Scientist: A tryptophan sits at the heart of this site on BgtE-5665, a Blumeria protein. The binder is a nanobody, numbered sequentially along its chain.

Target: MKTFQIASIVAVLSFLKPIVAKKLFYCGPAEVSVEHVDSVAKYLWTHKIWTYQSDHEGAFPHYYGESDYGELRKFPLLPSGFVWTFGSFNHYVVSNEKGDYIKLYYVGTDGTVECDIPRD

Starting binder: QVQLVESGGGLVQAGDSLRLSCAASGLTFSNSEMGWFRQAPGREREFVASISSDGSKTYGTDSVKGRFAISRDNAKNTMYLQMNSLKPEDTAVYYCAAAENVDGGDYPFYWGQGTQVTVSS

Computed backbone of the complex, before any changes:
């Protein structure tokens, strides 16, 4: 039974080529997926400003600034890979609508640090 | 202690104007994005308008565009909502909100107590 299930899982993964391997990197104390960063960067533009909200917490995305890449907005990122819905966070993504400006920040005890997202 | 205190609500006729104010204390106002939400009876709270910390960027929900104008005076720690051409469907409790940009992990978001706006037909 276990051996059959293992073989079935391997066969399914073989049929799903090419599967993009998770690319992980450290941002502050947490390990973060590049795929997750890019997913959050895109996700935040599926909501109008301040319209993603909880009963007790903030409303996102927030305006961040203007750039040569257009308007920038900010949204929390959870290193776990889940989409933020409420509560504390120590990471956030900043992106433009086109998706060709994406930054990741860590808020530490000594201030905010921009993390290097591996791209190659 | 952060306090957001709304004022300027009341009972008006369709077509009238009102100006709401939100006086803020206990936060760094010039580092805060400010906004207005509203909640009509039996409905979820909805976004109305927001304004960036330096006032350079504003947003408004489609149903109020061209009628409502958000502004702020950072010297007075006060945000405003000018509401023109009011309609009965604008009847709601209006809430001031603030998103303070504070280093240190949490992203504080604050709500006022609300002010009632009632627009009679």
């Amino acid at each position: 039974m276990k051996t059959f299930q293992i073989a079935s899982i391997v066969a399914v993964l073989s049929f799903l080529k090419p599967i993009v391997a998770k690319k992980l990197f450290y941002c502050g104390p947490a390990e973060v997926s590049v795929e997750h960063v890019d997913s959050v960067a895109k996700y935040l533009w599926t909501h109008k400003i301040w319209t993603y909200q909880s009963d007790h917490e903030g409303a996102f995305p927030h305006y961040y600034g203007e750039s040569d890449y257009g308007e920038l907005r900010k949204f929390p990122l959870l290193p776990s890979g889940f989409v933020w819905t409420f509560g504390s966070f120590n990471h956030y993504v900043v992106s433009n609508e086109k998706g060709d400006y994406i930054k990741l920040y860590y808020v530490g005890t000594d201030g905010t640090v921009e993390c290097d997202i591996p791209r190659d | 202690q952060v306090q957001l205190v709304e004022s300027g609500g009341g009972l008006v006729q369709a077509g009238d104007s009102l100006r709401l104010s939100c006086a803020a204390s206990g936060l760094t106002f010039s580092n805060s994005e400010m906004g207005w939400f509203r909640q009509a009876p039996g409905r979820e709270r909805e976004f109305v308008a927001s304004i960036s910390s330096d006032g350079s960027k504003t947003y408004g929900t489609d149903s109020v565009k061209g009628r409502f104008a958000i502004s702020r005076d950072n010297a007075k720690n006060t945000m405003y909502l000018q509401m023109n051409s009011l309609k009965p469907e604008d009847t709601a409790v209006y809430y001031c909100a603030a998103a303070e940009n504070v280093d240190g992990g949490d992203y504080p978001f604050y709500w006022g107590q609300g002010t009632q706006v009632t627009v009679s037909s």

How do they meet?

Colleague: Every structure and binding outcome here is computed, not measured. Binder E33, F37, F47, S50, A99 and F109 surround that tryptophan, target W50. Nearby, binder K57 and Y59 lie against target Y63.

Scientist: The first trial changes the binder's K to S at position 57, G to P at 105 and F to A at 109. Does it stick better?

Colleague: K57 forms salt bridges with target E66 and E71, G105 grazes target F89, N90 and V107, and F109 covers target W50 and E57 through A59. No, predicted binding is far worse, with no reliable pose. Lost charge pairing and aromatic packing could both contribute. The start remains the parent, the design being edited.

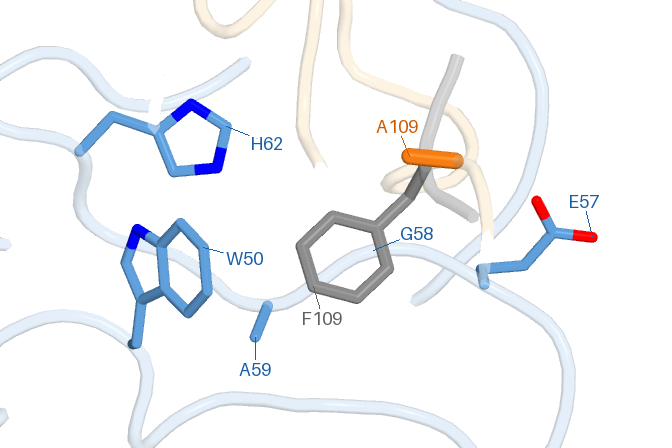
F to A at 109, overlaid on the parent's pose near target W50 and E57 through A59, with the old side chain gray, the new orange and the target blue. Only one of the repeated predictions is pictured each time, with dashes for its possible hydrogen bonds; the text counts only contacts that most of the models share.

Scientist: Does A to D at position 99, in CDR3, favour binding?

Colleague: A99 rests on target W50. The edit strongly disfavours predicted binding. No clear pose emerges, probably because burying a carboxylate against the ring is costly.

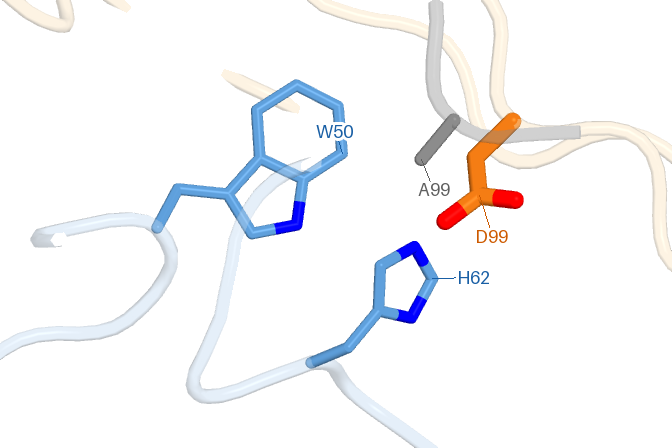
A to D at 99, beside target W50 and H62.

Scientist: Could F to Y at position 109 cost some grip?

Colleague: F109 lies across target W50, E57, G58 and A59. Yes, the modelled grip loosens and the pose becomes uncertain. The added hydroxyl may lack room or a hydrogen-bond partner.

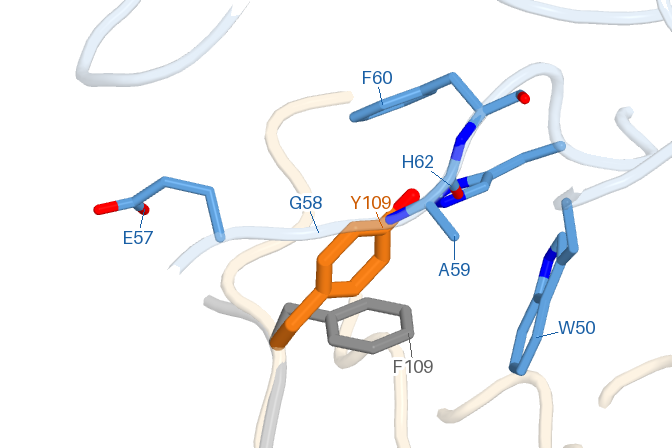
F to Y at 109, overlaid on the parent's pose near target W50 and E57 through F60.

Scientist: Would you keep Y to E at position 59 with G to W at 104?

Colleague: Y59, in CDR2, contacts target I49 and Y63 and hydrogen-bonds to E71. G104 brushes target V107 and G108. Drop the pair; predicted binding suffers, without a settled pose. Glutamate might repel target E71, though the bulky tryptophan could also be responsible.

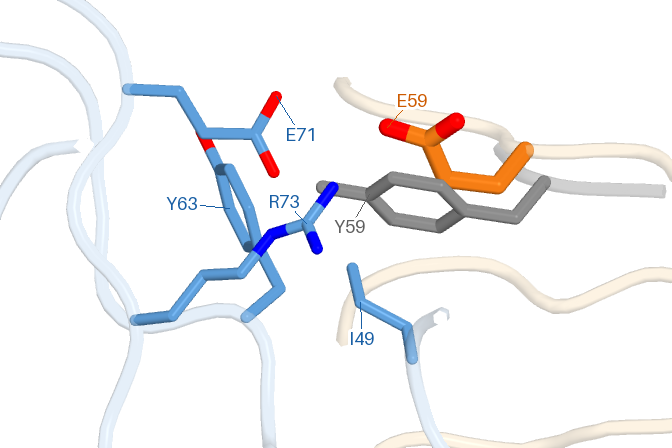
Y to E at 59, among target I49, Y63, E71 and R73.

Scientist: Do S to N at position 50, A to E at 97 and G to P at 105 strengthen or weaken binding?

Colleague: Binder S50 sits against target W50, A97 just reaches it, and G105 skims the target's F89 loop. They are predicted to weaken it greatly, leaving no dependable pose. Larger polar groups may crowd W50, or proline may distort CDR3.

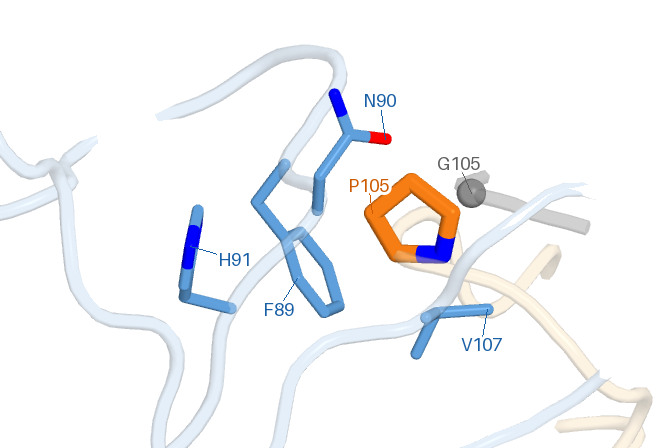
G to P at 105, overlaid on the parent's pose near target F89, N90 and V107.

Scientist: Does the binder stick better with A to M at position 99, P to A at 108 and F to L at 109?

Colleague: A99 and F109 share target W50, while P108 has no lasting contact. Yes, predicted binding improves greatly, and this becomes the parent.

The pose shifts. M99 reaches target W50, G58, A59 and H62, and A108 grazes target D55. L109 fits against target Q53, D55, G58 and A59, with a backbone-to-backbone hydrogen bond to D55. Binder R45 and W111 engage target Q53, and binder G105 gains a backbone hydrogen bond to target K74. Losses include binder E33's packing on W50 and binder D62's salt bridge to target K48. Flexible hydrophobic side chains plausibly fit this surface better, but no single edit can take the credit.

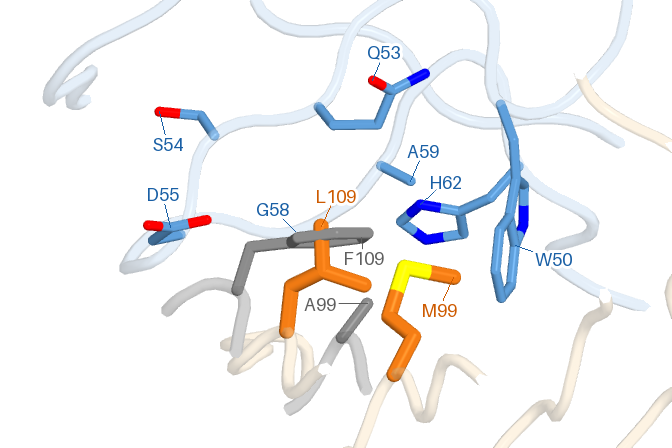
F to L at 109 and A to M at 99, with target W50, Q53, D55 and H62.

Scientist: Do E to L at position 33, Y to T at 107 and A to N at 108 favour binding?

Colleague: E33, in CDR1, now only skims target W50, H62 and Y63. Y107 leans on target H62, and A108 brushes target D55. The combination heavily disfavours computed binding. With no trustworthy pose, the cause is unclear.

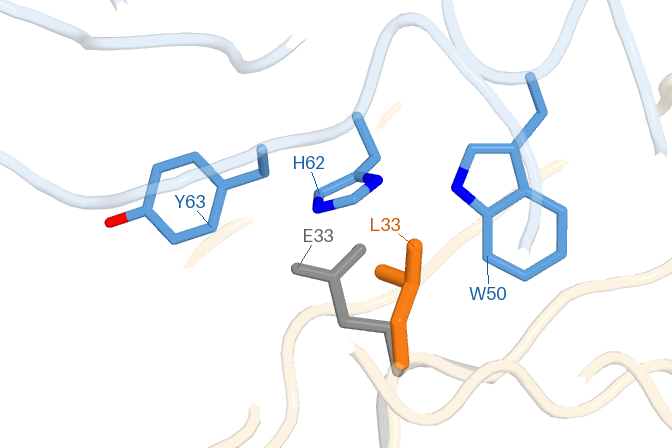
E to L at 33, overlaid on the parent's pose near target W50, H62 and Y63.

Scientist: Could G to Y at position 35 loosen the grip?

Colleague: G35 lightly touches target W50. Yes, the predicted grip loosens sharply, and no convincing pose remains. Glycine probably leaves space that the tryptophan needs.

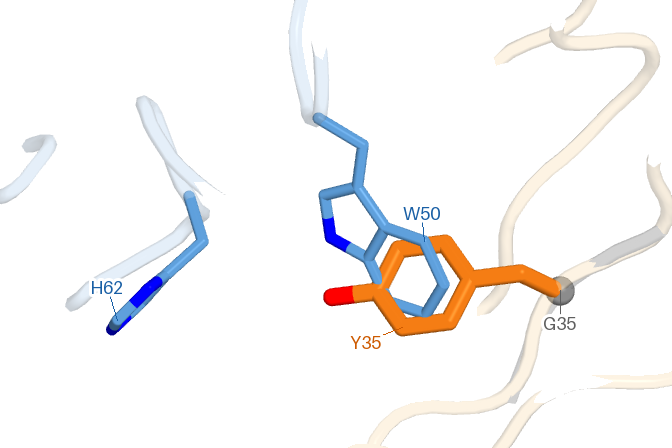
G to Y at 35, overlaid on the parent's pose beside target W50 and H62.

Scientist: Keep or drop Y to G at position 59, G to T at 104 and L to Q at 109?

Colleague: Y59 holds target I49, Y63 and E71, G104 has no steady partner, and L109 lies along the target's D55 loop. Drop them; predicted binding suffers badly and the pose is unresolved. Removing a ring and making a hydrophobic contact polar may undermine two patches at once.

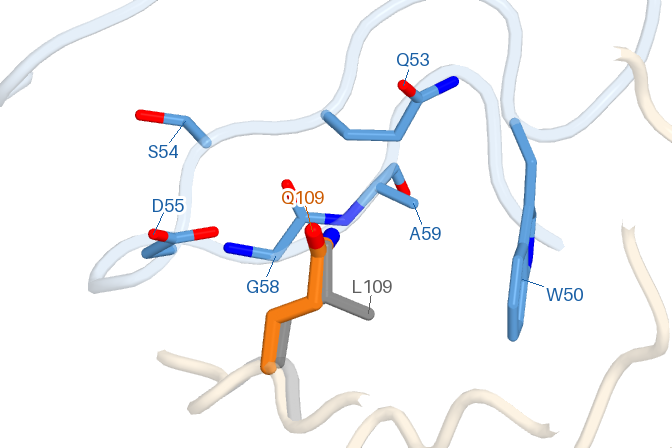
L to Q at 109, overlaid on the parent's pose near target W50, Q53 and D55.

Scientist: Does D to K at position 106 strengthen or weaken binding?

Colleague: D106 only grazes target V107. The edit is predicted to strengthen it and joins the parent. K106 lies against V107 and hydrogen-bonds to the backbone of target F89, although binder R45 loses its bond to target Q53. Lysine's longer reach likely helps.

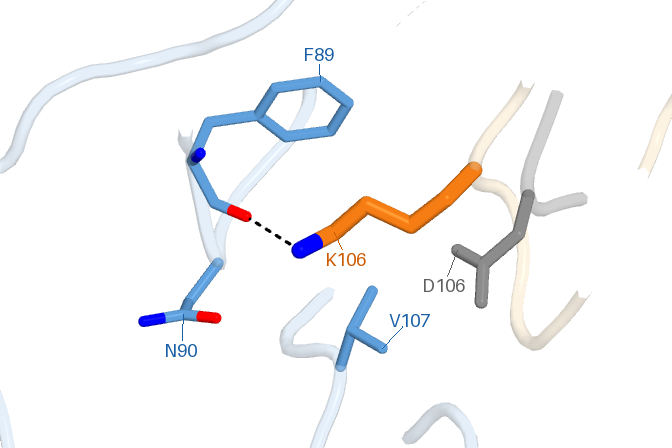
D to K at 106, beside target F89, N90 and V107.

Scientist: Does L to V at position 109 make it stick better?

Colleague: L109 spans target Q53, D55, G58 and A59. No, modelled binding is much worse. Valine meets target D55, H56 and E57 and lacks the backbone hydrogen bond. A new salt bridge from binder R45 to target D55 does not compensate. The shorter, beta-branched side chain may seat the loop differently.

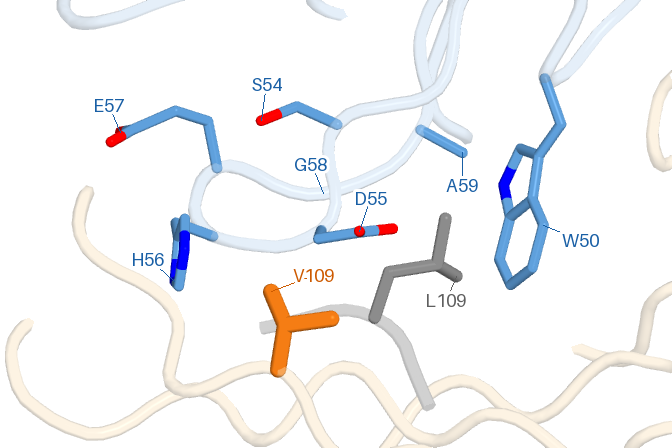
L to V at 109, with target W50, D55, H56 and E57.

Scientist: Does G to F at position 35 favour or disfavour binding?

Colleague: G35 sits at the edge of target W50. The edit strongly disfavours predicted binding, giving no firm pose. Since tyrosine behaves likewise, ring bulk is a likelier cause than the hydroxyl.

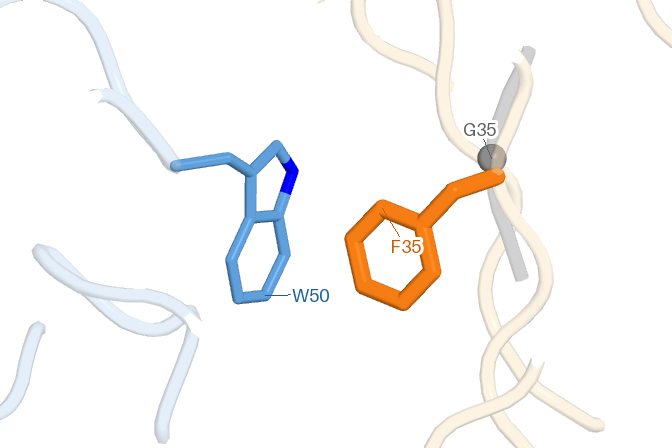
G to F at 35, beside target W50.

Scientist: Could L to K at position 109 cost grip?

Colleague: L109 nestles against target Q53, D55, G58 and A59. Yes, the expected grip is far looser, with no credible pose. Despite the acidic D55 nearby, this spot seems to prefer nonpolar packing to charge.

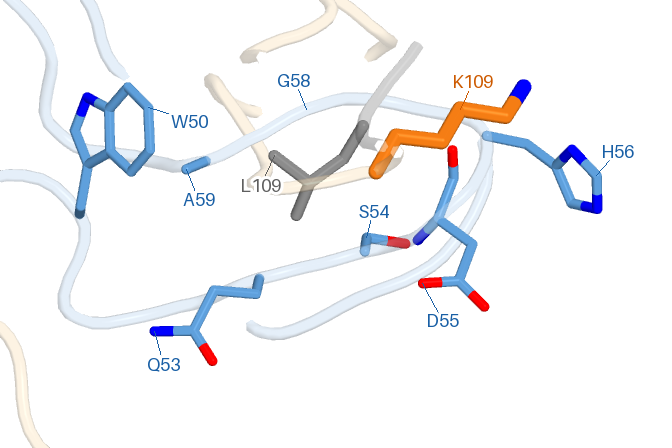
L to K at 109, overlaid on the parent's pose near target W50, Q53 and D55.

Scientist: Would you keep Y to L at position 107?

Colleague: Y107 rests against target H62. Drop it; computed binding suffers. Leucine contacts target F60 and H62, and binder E33 gains a hydrogen bond to H62, but binder Y59 loses its packing against target E71. These contacts don't clearly explain the decline.

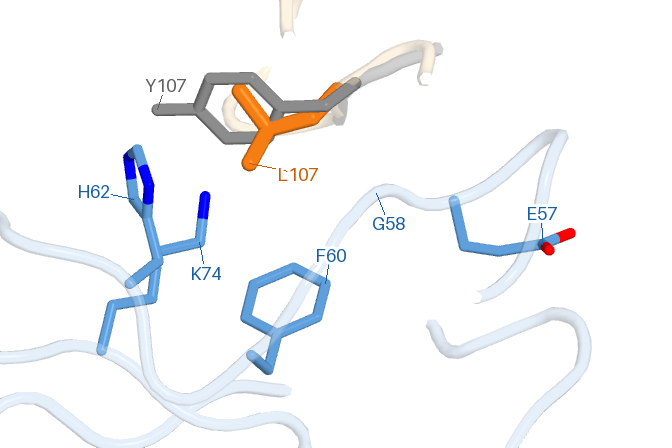
Y to L at 107, near target E57, G58, F60 and H62.

Scientist: Do N to D at position 101 and Y to S at 107 strengthen or weaken binding?

Colleague: N101 has no stable target contact, and Y107 still meets target H62. They are predicted to strengthen it, and both are kept. D101 also lacks a steady partner, while the backbone of S107 hydrogen-bonds to the backbones of target E57 and G58. A small side chain may let the chains approach, though neither edit is tried alone.

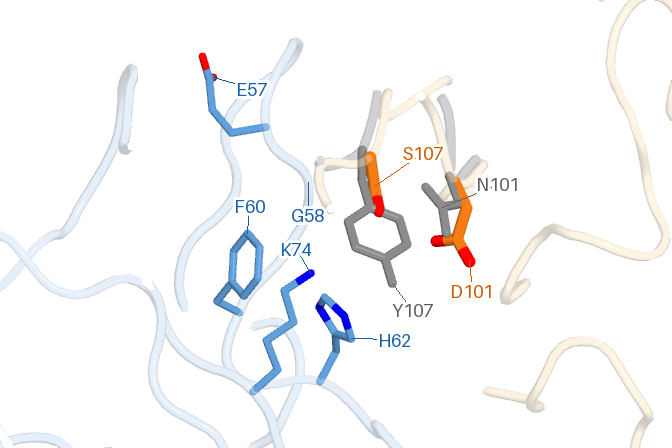
Y to S at 107 and N to D at 101, with target E57, G58 and H62.

Scientist: Which design is best overall?

Colleague: That one, carrying M99, D101, K106, S107, A108 and L109. Its interface is confidently modelled, and its predicted binding is far better than the start's.

Final binder: QVQLVESGGGLVQAGDSLRLSCAASGLTFSNSEMGWFRQAPGREREFVASISSDGSKTYGTDSVKGRFAISRDNAKNTMYLQMNSLKPEDTAVYYCAAMEDVDGGKSALYWGQGTQVTVSS

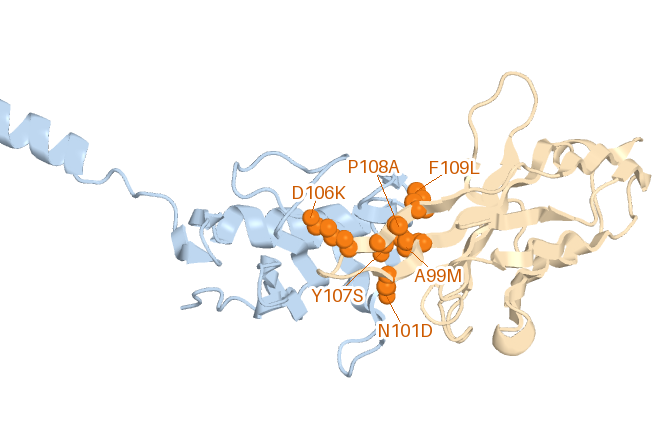
The final complex, with the target pale blue, the binder pale orange and side chains that differ from the start as orange spheres.

Scientist: What does this target want from a binder?

Colleague: The predictions favour a largely hydrophobic pocket for target W50, lined by binder F37, F47, A97, M99 and L109, with E33 supplying a hydrogen bond and G35 leaving room. They favour retaining positive K57 and aromatic Y59 opposite target Y63, E66 and E71, though those change only in combinations. In CDR3, they favour lysine at 106 reaching target F89, and serine at 107 and leucine at 109 pairing their backbones with the target's D55 to G58 stretch. They argue against rings at binder position 35, an acid at 99, leucine at 107, and beta-branched, polar or charged replacements at 109.